Researcher: The target is the mRNA interferase PemK from Pseudomonadota.

Target sequence: MRGDLVTVAMQGDFGKPRPALVIQANQFSEHTSVTVLPVTSTLVAAPLLRITVQPTAENGLQKPSQVMLDKTMTLKREKIGPTFGHIGVDSMVEVERCLAVFLGIAN

Starting minibinder sequence: SQEEMWANMIHLFIILADFIMDRMEEKYLKGPAPAEFRKFIRETFKELKEYKKKLKALLKKGGYEDLKEGMKLVEEAKEVMRKLLREEAKQ

A model of the two together, with the target as the first chain:
């Protein structure tokens, strides 16, 4: 479901599961695929390419993390691991704002 | 690669379009709004959904020319999105 935080296995990262944000719209009738944005705890200052999310009980993150807007991935559904949280409304609003600015739709 | 950058931009546009349409549906179509604004939203959503359908098909094909065409469609659809957001701001 869109807004879920899940684990995914990424090739080339020593096979370790990584957190990712599900961004596929709830109305997508994808046959076997899920689109995600990677989430990292390695923080950098990139206001249009990264959205910082603080840990909460609802989102299940253990430390400050960033959603990576420039690294979309489309994965088969069976590659999606367990859901461990759901991102907050405020963070989703920020994703919308940053996407609009990044894509040149908003000023 | 160029193709990877184009695919990412097309994906991000689809995501933004879905976020905005879901938010505006909840606020204005399931909530109170002037009749003329509701009509504008419904017509604009139809147009954006057509762009979205075409962009998803081009992403699935994934070739150089498919993704290049997808970027052209994104540029066209950005104007539709800008108009939508401008009209919302007047509310």
């Amino acid at each position: 479901m869109r807004g879920d935080l899940v684990t995914v296995a990424m090739q080339g990262d020593f096979g370790k599961p990584r957190p990712a944000l599900v961004i596929q719209a709830n109305q997508f009738s994808e046959h076997t695929s899920v689109t995600v944005l990677p989430v990292t705890s390695t923080l950098v200052a990139a206001p249009l390419l990264r959205i910082t999310v603080q840990p909460t009980a609802e989102n299940g993150l253990q430390k400050p993390s960033q959603v990576m807007l420039d690294k979309t991935m489309t994965l088969k559904r069976e590659k999606i691991g367990p859901t461990f949280g759901h991102i907050g409304v405020d963070s989703m609003v920020e994703v919308e704002r940053c996407l609009a600015v990044f894509l040149g739709i908003a000023n | 690669s160029q193709e990877e950058m184009w695919a990412n931009m097309i994906h991000l546009f689809i995501i933004l379009a879905d976020f905005i349409m879901d938010r505006m549906e909840e606020k204005y179509l399931k909530g109170p709004a002037p009749a003329e604004f509701r009509k504008f939203i419904r017509e604009t959503f139809k147009e954006l959904k057509e762009y979205k359908k075409k962009l998803k098909a081009l992403l699935k094909k994934g070739g150089y020319e498919d993704l290049k065409e997808g970027m052209k469609l994104v540029e066209e659809a950005k104007e539709v999105m800008r108009k939508l957001l401008r009209e919302e701001a007047k509310q």

Modeller: Every structure and change in binding described here is predicted, not measured.

Researcher: Does L16I+K52Y send binding up, send it down or leave it flat?

Modeller: Flat, by prediction. On the binder's first helix, Ile16 keeps leucine's contacts with target Leu99, Ala100 and Leu103, losing Glu96. Binder position 52 has no stable partner before or after. The starting sequence remains the working design.

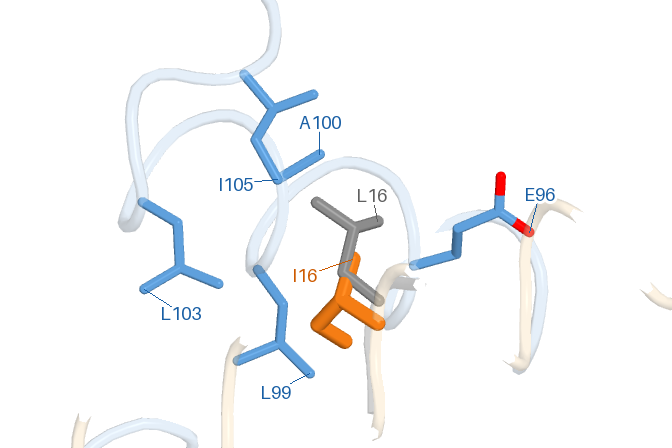
L16I beside target Glu96, Leu99, Ala100 and Leu103, with the old side chain gray, the new one orange and target residues blue. Here and below, any dashes link polar atoms that lie close in one sampled model; some don't hold up in repeat predictions, and the text doesn't count them.

Researcher: Would a candidate with L12W+F13K bind any differently?

Modeller: Yes, far more weakly in the prediction. Binder Leu12 lies against target Leu99, Phe102 and Leu103, and binder Phe13 against Ile105. The candidate cannot be placed reliably. Added bulk or charge could disturb this hydrophobic surface, but their effects cannot be separated.

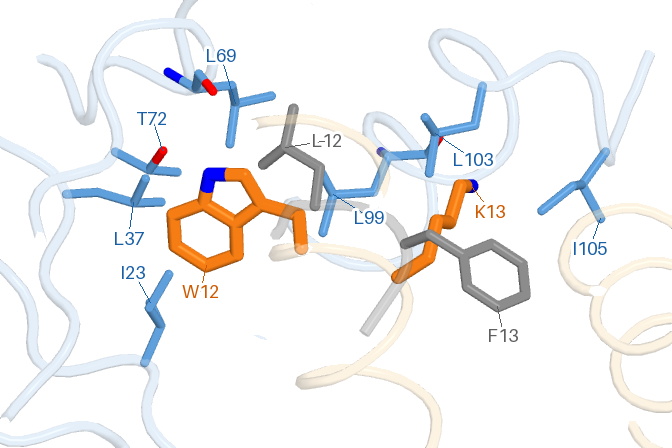
L12W+F13K overlaid on the earlier pose, near target Leu99, Leu103 and Ile105.

Researcher: Is complex formation favoured or disfavoured by F19Y+K56R?

Modeller: Neither, as modelled. Binder Tyr19 keeps target Arg2 and Glu96 but loses phenylalanine's contacts with Met92, Val95 and Leu99. On the binder's second helix, Arg56 gives up lysine's contact with target Phe28. The contacts don't explain why these losses cost so little.

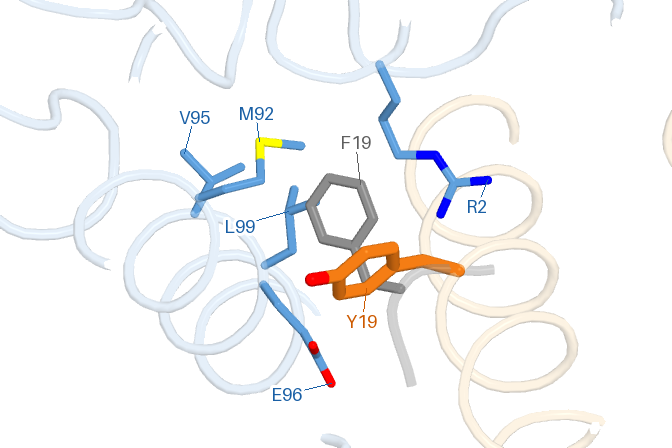
F19Y with target Arg2, Met92, Val95, Glu96 and Leu99.

Researcher: Does L12F make the binder less effective?

Modeller: No, it is predicted to bind about equally well. Binder Phe12 retains target Leu99, Phe102 and Leu103 and also reaches Leu69. There seems to be room for the ring, but it brings no clear benefit, so leucine stays.

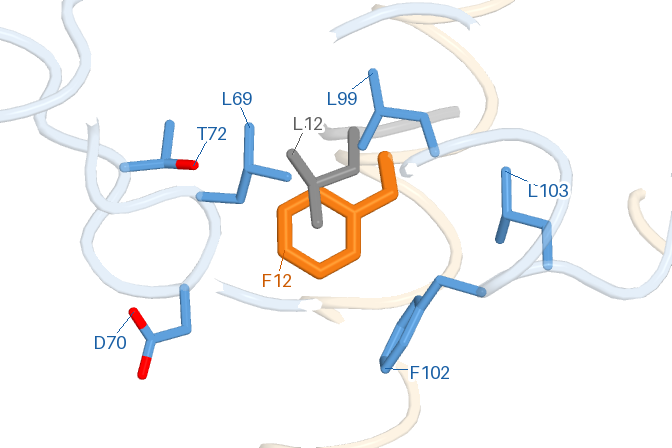
L12F among target Leu69, Leu99, Phe102 and Leu103.

Researcher: Is K78Y likely to reinforce the interaction?

Modeller: No, it is expected to undermine it severely. From the binder's third helix, Lys78 hydrogen-bonds to the backbone of target Leu103 and rests on Ile105. With tyrosine, no dependable arrangement emerges. A rigid ring probably cannot reproduce lysine's flexible reach to that backbone.

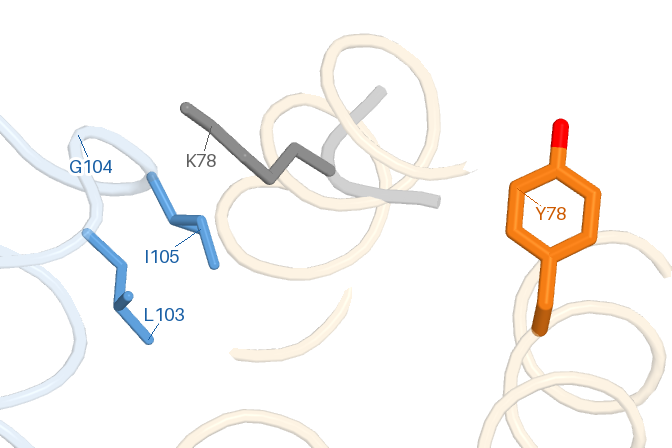
K78Y superimposed on the earlier pose, beside target Leu103, Gly104 and Ile105.

Researcher: Does D18T weaken or strengthen the grip?

Modeller: It weakens the predicted grip. Binder Asp18 only grazes target Arg2, and the candidate's placement is uncertain, so contacts explain little. Losing a negative charge near that arginine may matter.

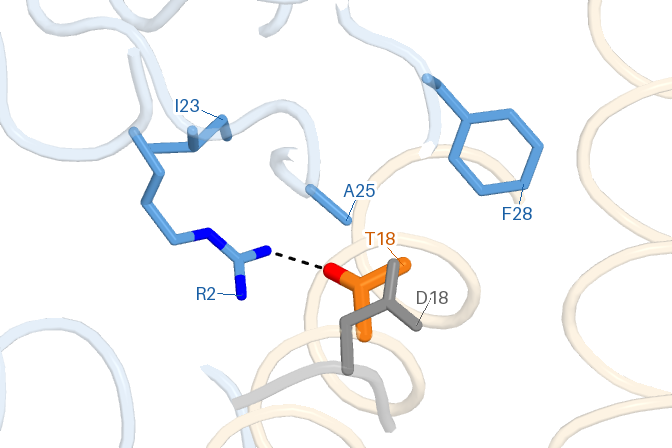
D18T with target Arg2, Ile23, Ala25 and Phe28.

Researcher: Up, down or flat for I20N+R82M?

Modeller: Computed binding goes sharply down. Binder Ile20 leans on target Glu96, while binder Arg82 hydrogen-bonds to the backbone of target Gly104 and lies along Ile105. No trustworthy complex results. Methionine's side chain cannot donate that bond and asparagine offers less hydrophobic surface, so either could be responsible.

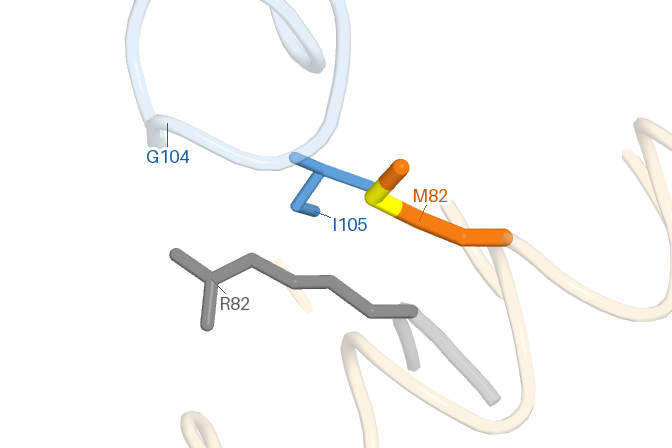
R82M beside target Gly104 and Ile105.

Researcher: Would I15F+L16E change how well it binds?

Modeller: Yes, predicted binding is much weaker. Binder Ile15 touches target Ile23, and binder Leu16 sits among target Glu96, Leu99, Ala100 and Leu103. The candidate has no settled position. Burying glutamate near another acid is plausibly costly, though crowding by the new ring could contribute.

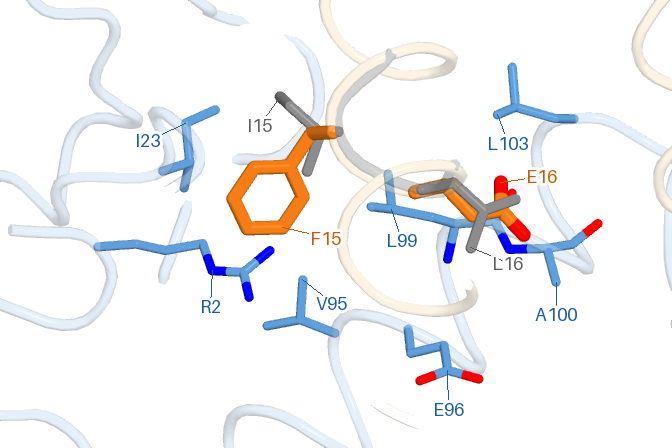
I15F+L16E overlaid on the earlier pose, with target Ile23, Glu96, Leu99 and Leu103.

Researcher: Does F19M favour or disfavour the complex?

Modeller: The prediction is that it favours it, and this candidate becomes the working design. Binder Met19 keeps target Arg2, Met92 and Glu96 while losing Val95 and Leu99. A flexible chain may fit between the charged residues more comfortably than a ring, though the contacts alone don't establish that.

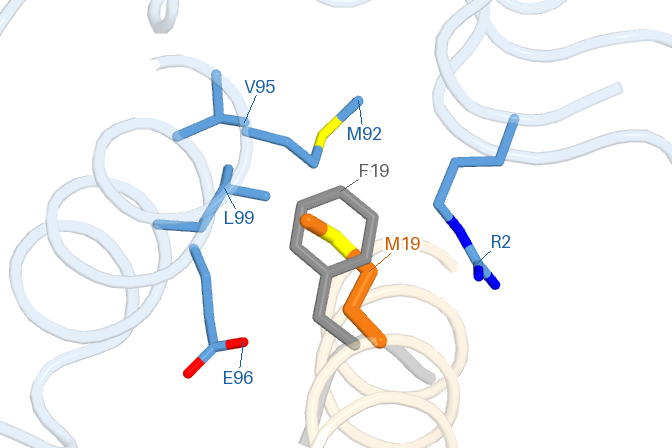
F19M among target Arg2, Met92, Val95, Glu96 and Leu99.

Researcher: Is the binder less effective with L16K+R82E?

Modeller: Yes, far less effective as modelled, with no reliable bound arrangement. Binder Lys16 puts charge where leucine meets target Leu99 and Leu103, and binder Glu82 cannot replace arginine's hydrogen bond to target Gly104. Either change could account for the loss.

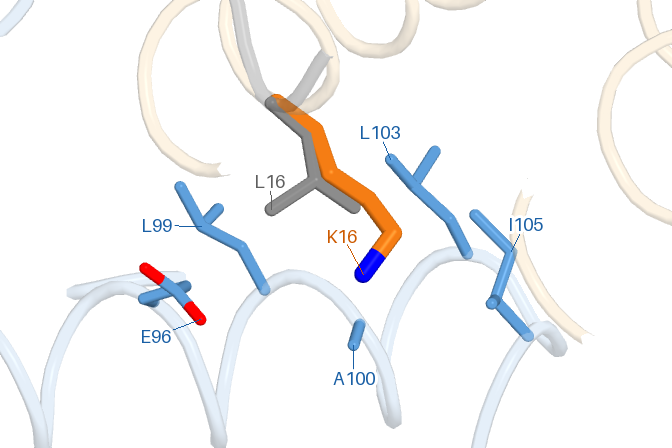
L16K superimposed on the earlier pose, near target Glu96, Leu99, Ala100 and Leu103.

Researcher: Should we expect D18S to reinforce the interaction?

Modeller: No, the predicted interaction is greatly undermined. Binder Asp18 only brushes target Arg2 and Gln24, whereas serine hydrogen-bonds to Arg2. However, the binder shifts: despite new contacts elsewhere, its Ile20 leaves target Glu96 and its Lys78 leaves target Leu103 and Ile105. Those losses apparently outweigh the gains, and aspartate stays.

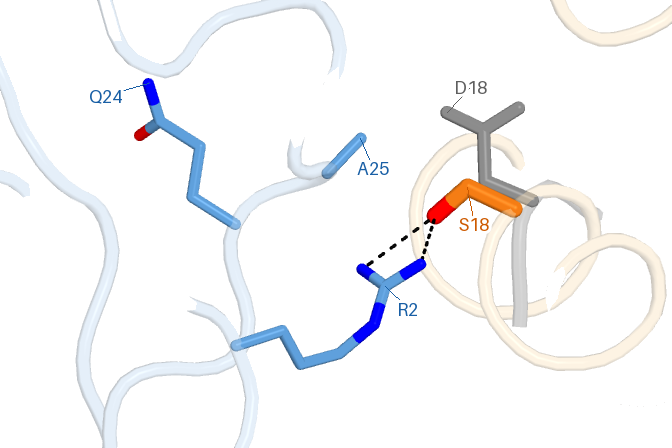
D18S with target Arg2, Gln24 and Ala25.

Researcher: Does L16V+K56E loosen or tighten the grip?

Modeller: It tightens the modelled grip, and both substitutions enter the working design. Binder Val16 keeps target Leu99 and Leu103 but drops Glu96 and Ala100. Binder Met19 now reaches target Leu99, and binder Leu85 reaches Ile105. Position 56 has no persistent contact on either side of this comparison. The smaller valine may let the helix settle better, but neither substitution is tested alone.

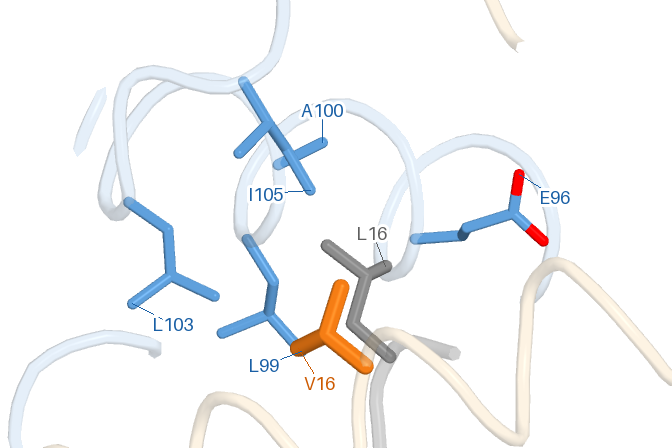
L16V beside target Glu96, Leu99, Ala100 and Leu103.

Researcher: With R23M, is binding up, down or flat?

Modeller: Far down, by prediction. Binder Arg23 forms a salt bridge with target Glu96. Neutral methionine finds no lasting partner, and binder Ile20 also loses Glu96. The charge pair seems to secure this end of the first helix, and extra packing elsewhere doesn't compensate.

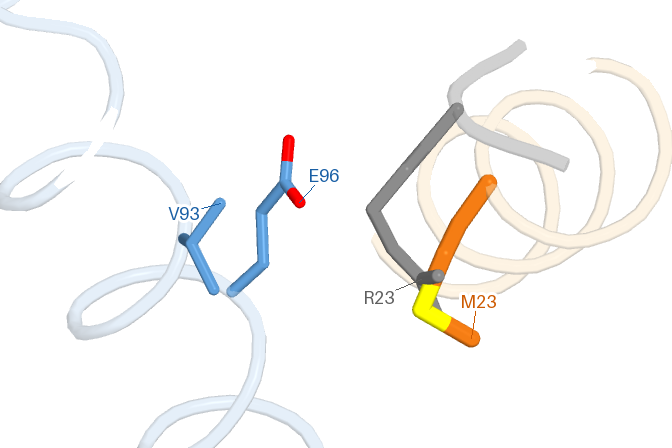
R23M near target Val93 and Glu96.

Researcher: Would F13V+I15A bind any differently from the working design?

Modeller: Yes, more strongly in the prediction, so both are carried forward. Binder position 13 only skims target Leu103 either way. Binder Ala15 keeps target Ile23 while giving up Gln24 and Thr35. Meanwhile, binder Asn8 gains hydrogen bonds to target Thr74 and the Thr72 backbone, and binder Met9 regains Leu103, although Leu85 leaves target Ile105. Together, the smaller side chains may let the start of the helix approach more closely.

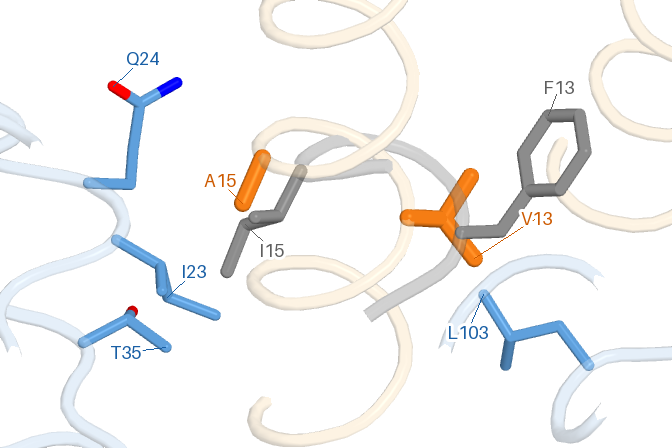
F13V+I15A with target Ile23, Gln24, Thr35 and Leu103.

Researcher: Is the complex favoured or disfavoured by K78L?

Modeller: Heavily disfavoured, as computed, and the binder's position becomes uncertain. Leucine might mimic lysine's packing against target Leu103 and Ile105, but cannot supply its hydrogen bond to the Leu103 backbone. Taken with K78Y, this suggests that lysine's charged tip matters.

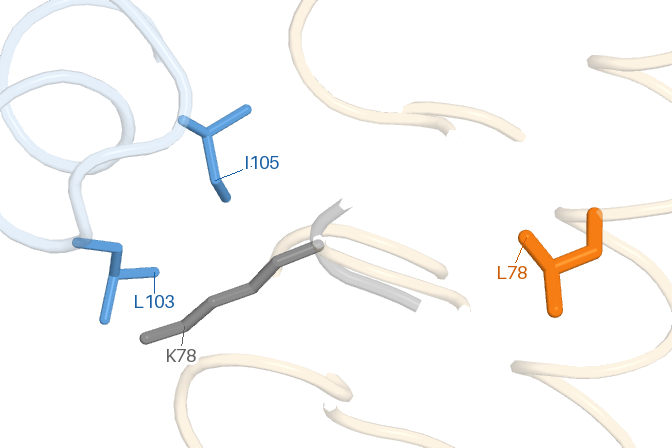
K78L overlaid on the earlier pose, beside target Leu103 and Ile105.

Researcher: Does R82H render the binder less effective?

Modeller: No, its expected binding is about the same. Binder His82 trades arginine's bond to target Gly104 and packing against Ile105 for a hydrogen bond to the Ile105 backbone. One backbone bond may stand in for the other. The working design keeps arginine.

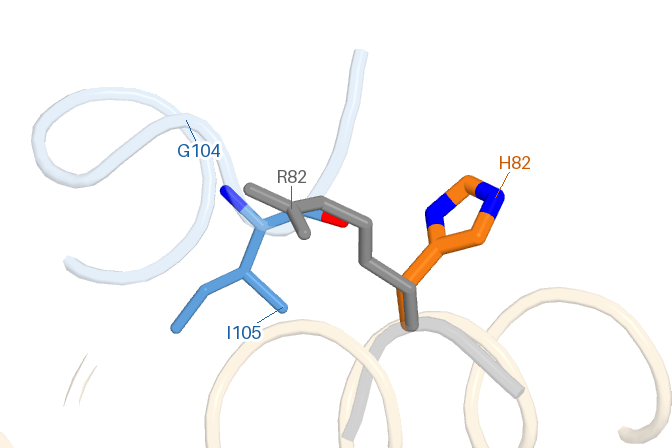
R82H beside target Gly104 and Ile105.

Researcher: Is V13F+L55M likely to reinforce the interaction?

Modeller: No, the prediction leaves it much as it is, and neither is kept. Binder Phe13, like valine, scarcely reaches target Leu103, and position 55 makes no sustained contact either way. Binder Asn8 loses its hydrogen bonds, while binder Leu12 and Leu85 gain target Phe102 and Ile105 respectively, perhaps balancing the loss.

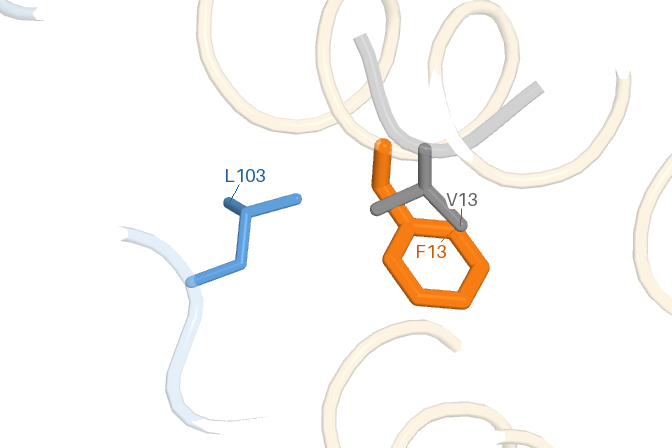
V13F near target Leu103.

Researcher: Which candidate ranks highest overall?

Modeller: The one carrying F13V+I15A+L16V+F19M+K56E. It is predicted to bind far better than the start, with a confidently modelled interface.

Final sequence: SQEEMWANMIHLVIAVADMIMDRMEEKYLKGPAPAEFRKFIRETFKELKEYKKKLEALLKKGGYEDLKEGMKLVEEAKEVMRKLLREEAKQ

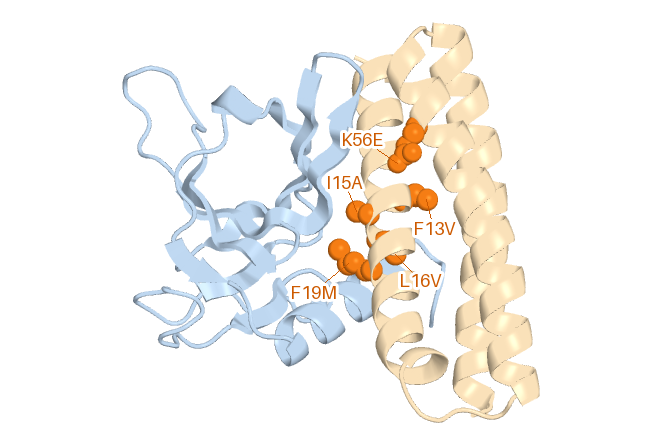
The final complex, with the target pale blue, the binder pale orange and side chains that differ from the start as orange spheres.

Researcher: What does PemK want from a binder?

Modeller: The predictions favour a first helix with modestly sized hydrophobic side chains: Leu12 and Val16 against target Leu99 and Leu103, Ala15 against target Ile23, and flexible Met19 between target Arg2 and Glu96. Phenylalanine is tolerated at 12, and the support for Ala15 and Val16 comes only from paired substitutions.

Around that patch they favour polar anchors. Binder Asp22 and Arg23 form salt bridges with target Arg2 and Glu96 respectively, and binder Asn8 hydrogen-bonds to target Thr72 and Thr74. On the third helix, Lys78 and either arginine or histidine at 82 bond to the target backbone from Leu103 to Ile105.

They disfavour trading binder Arg23 or Lys78 for uncharged, hydrophobic side chains, and replacing Asp18 with serine or threonine, despite its faint contacts. Charge at 16, tryptophan at 12, lysine at 13, asparagine at 20 and loss of the donor at 82 also look risky, although each appears only alongside another substitution.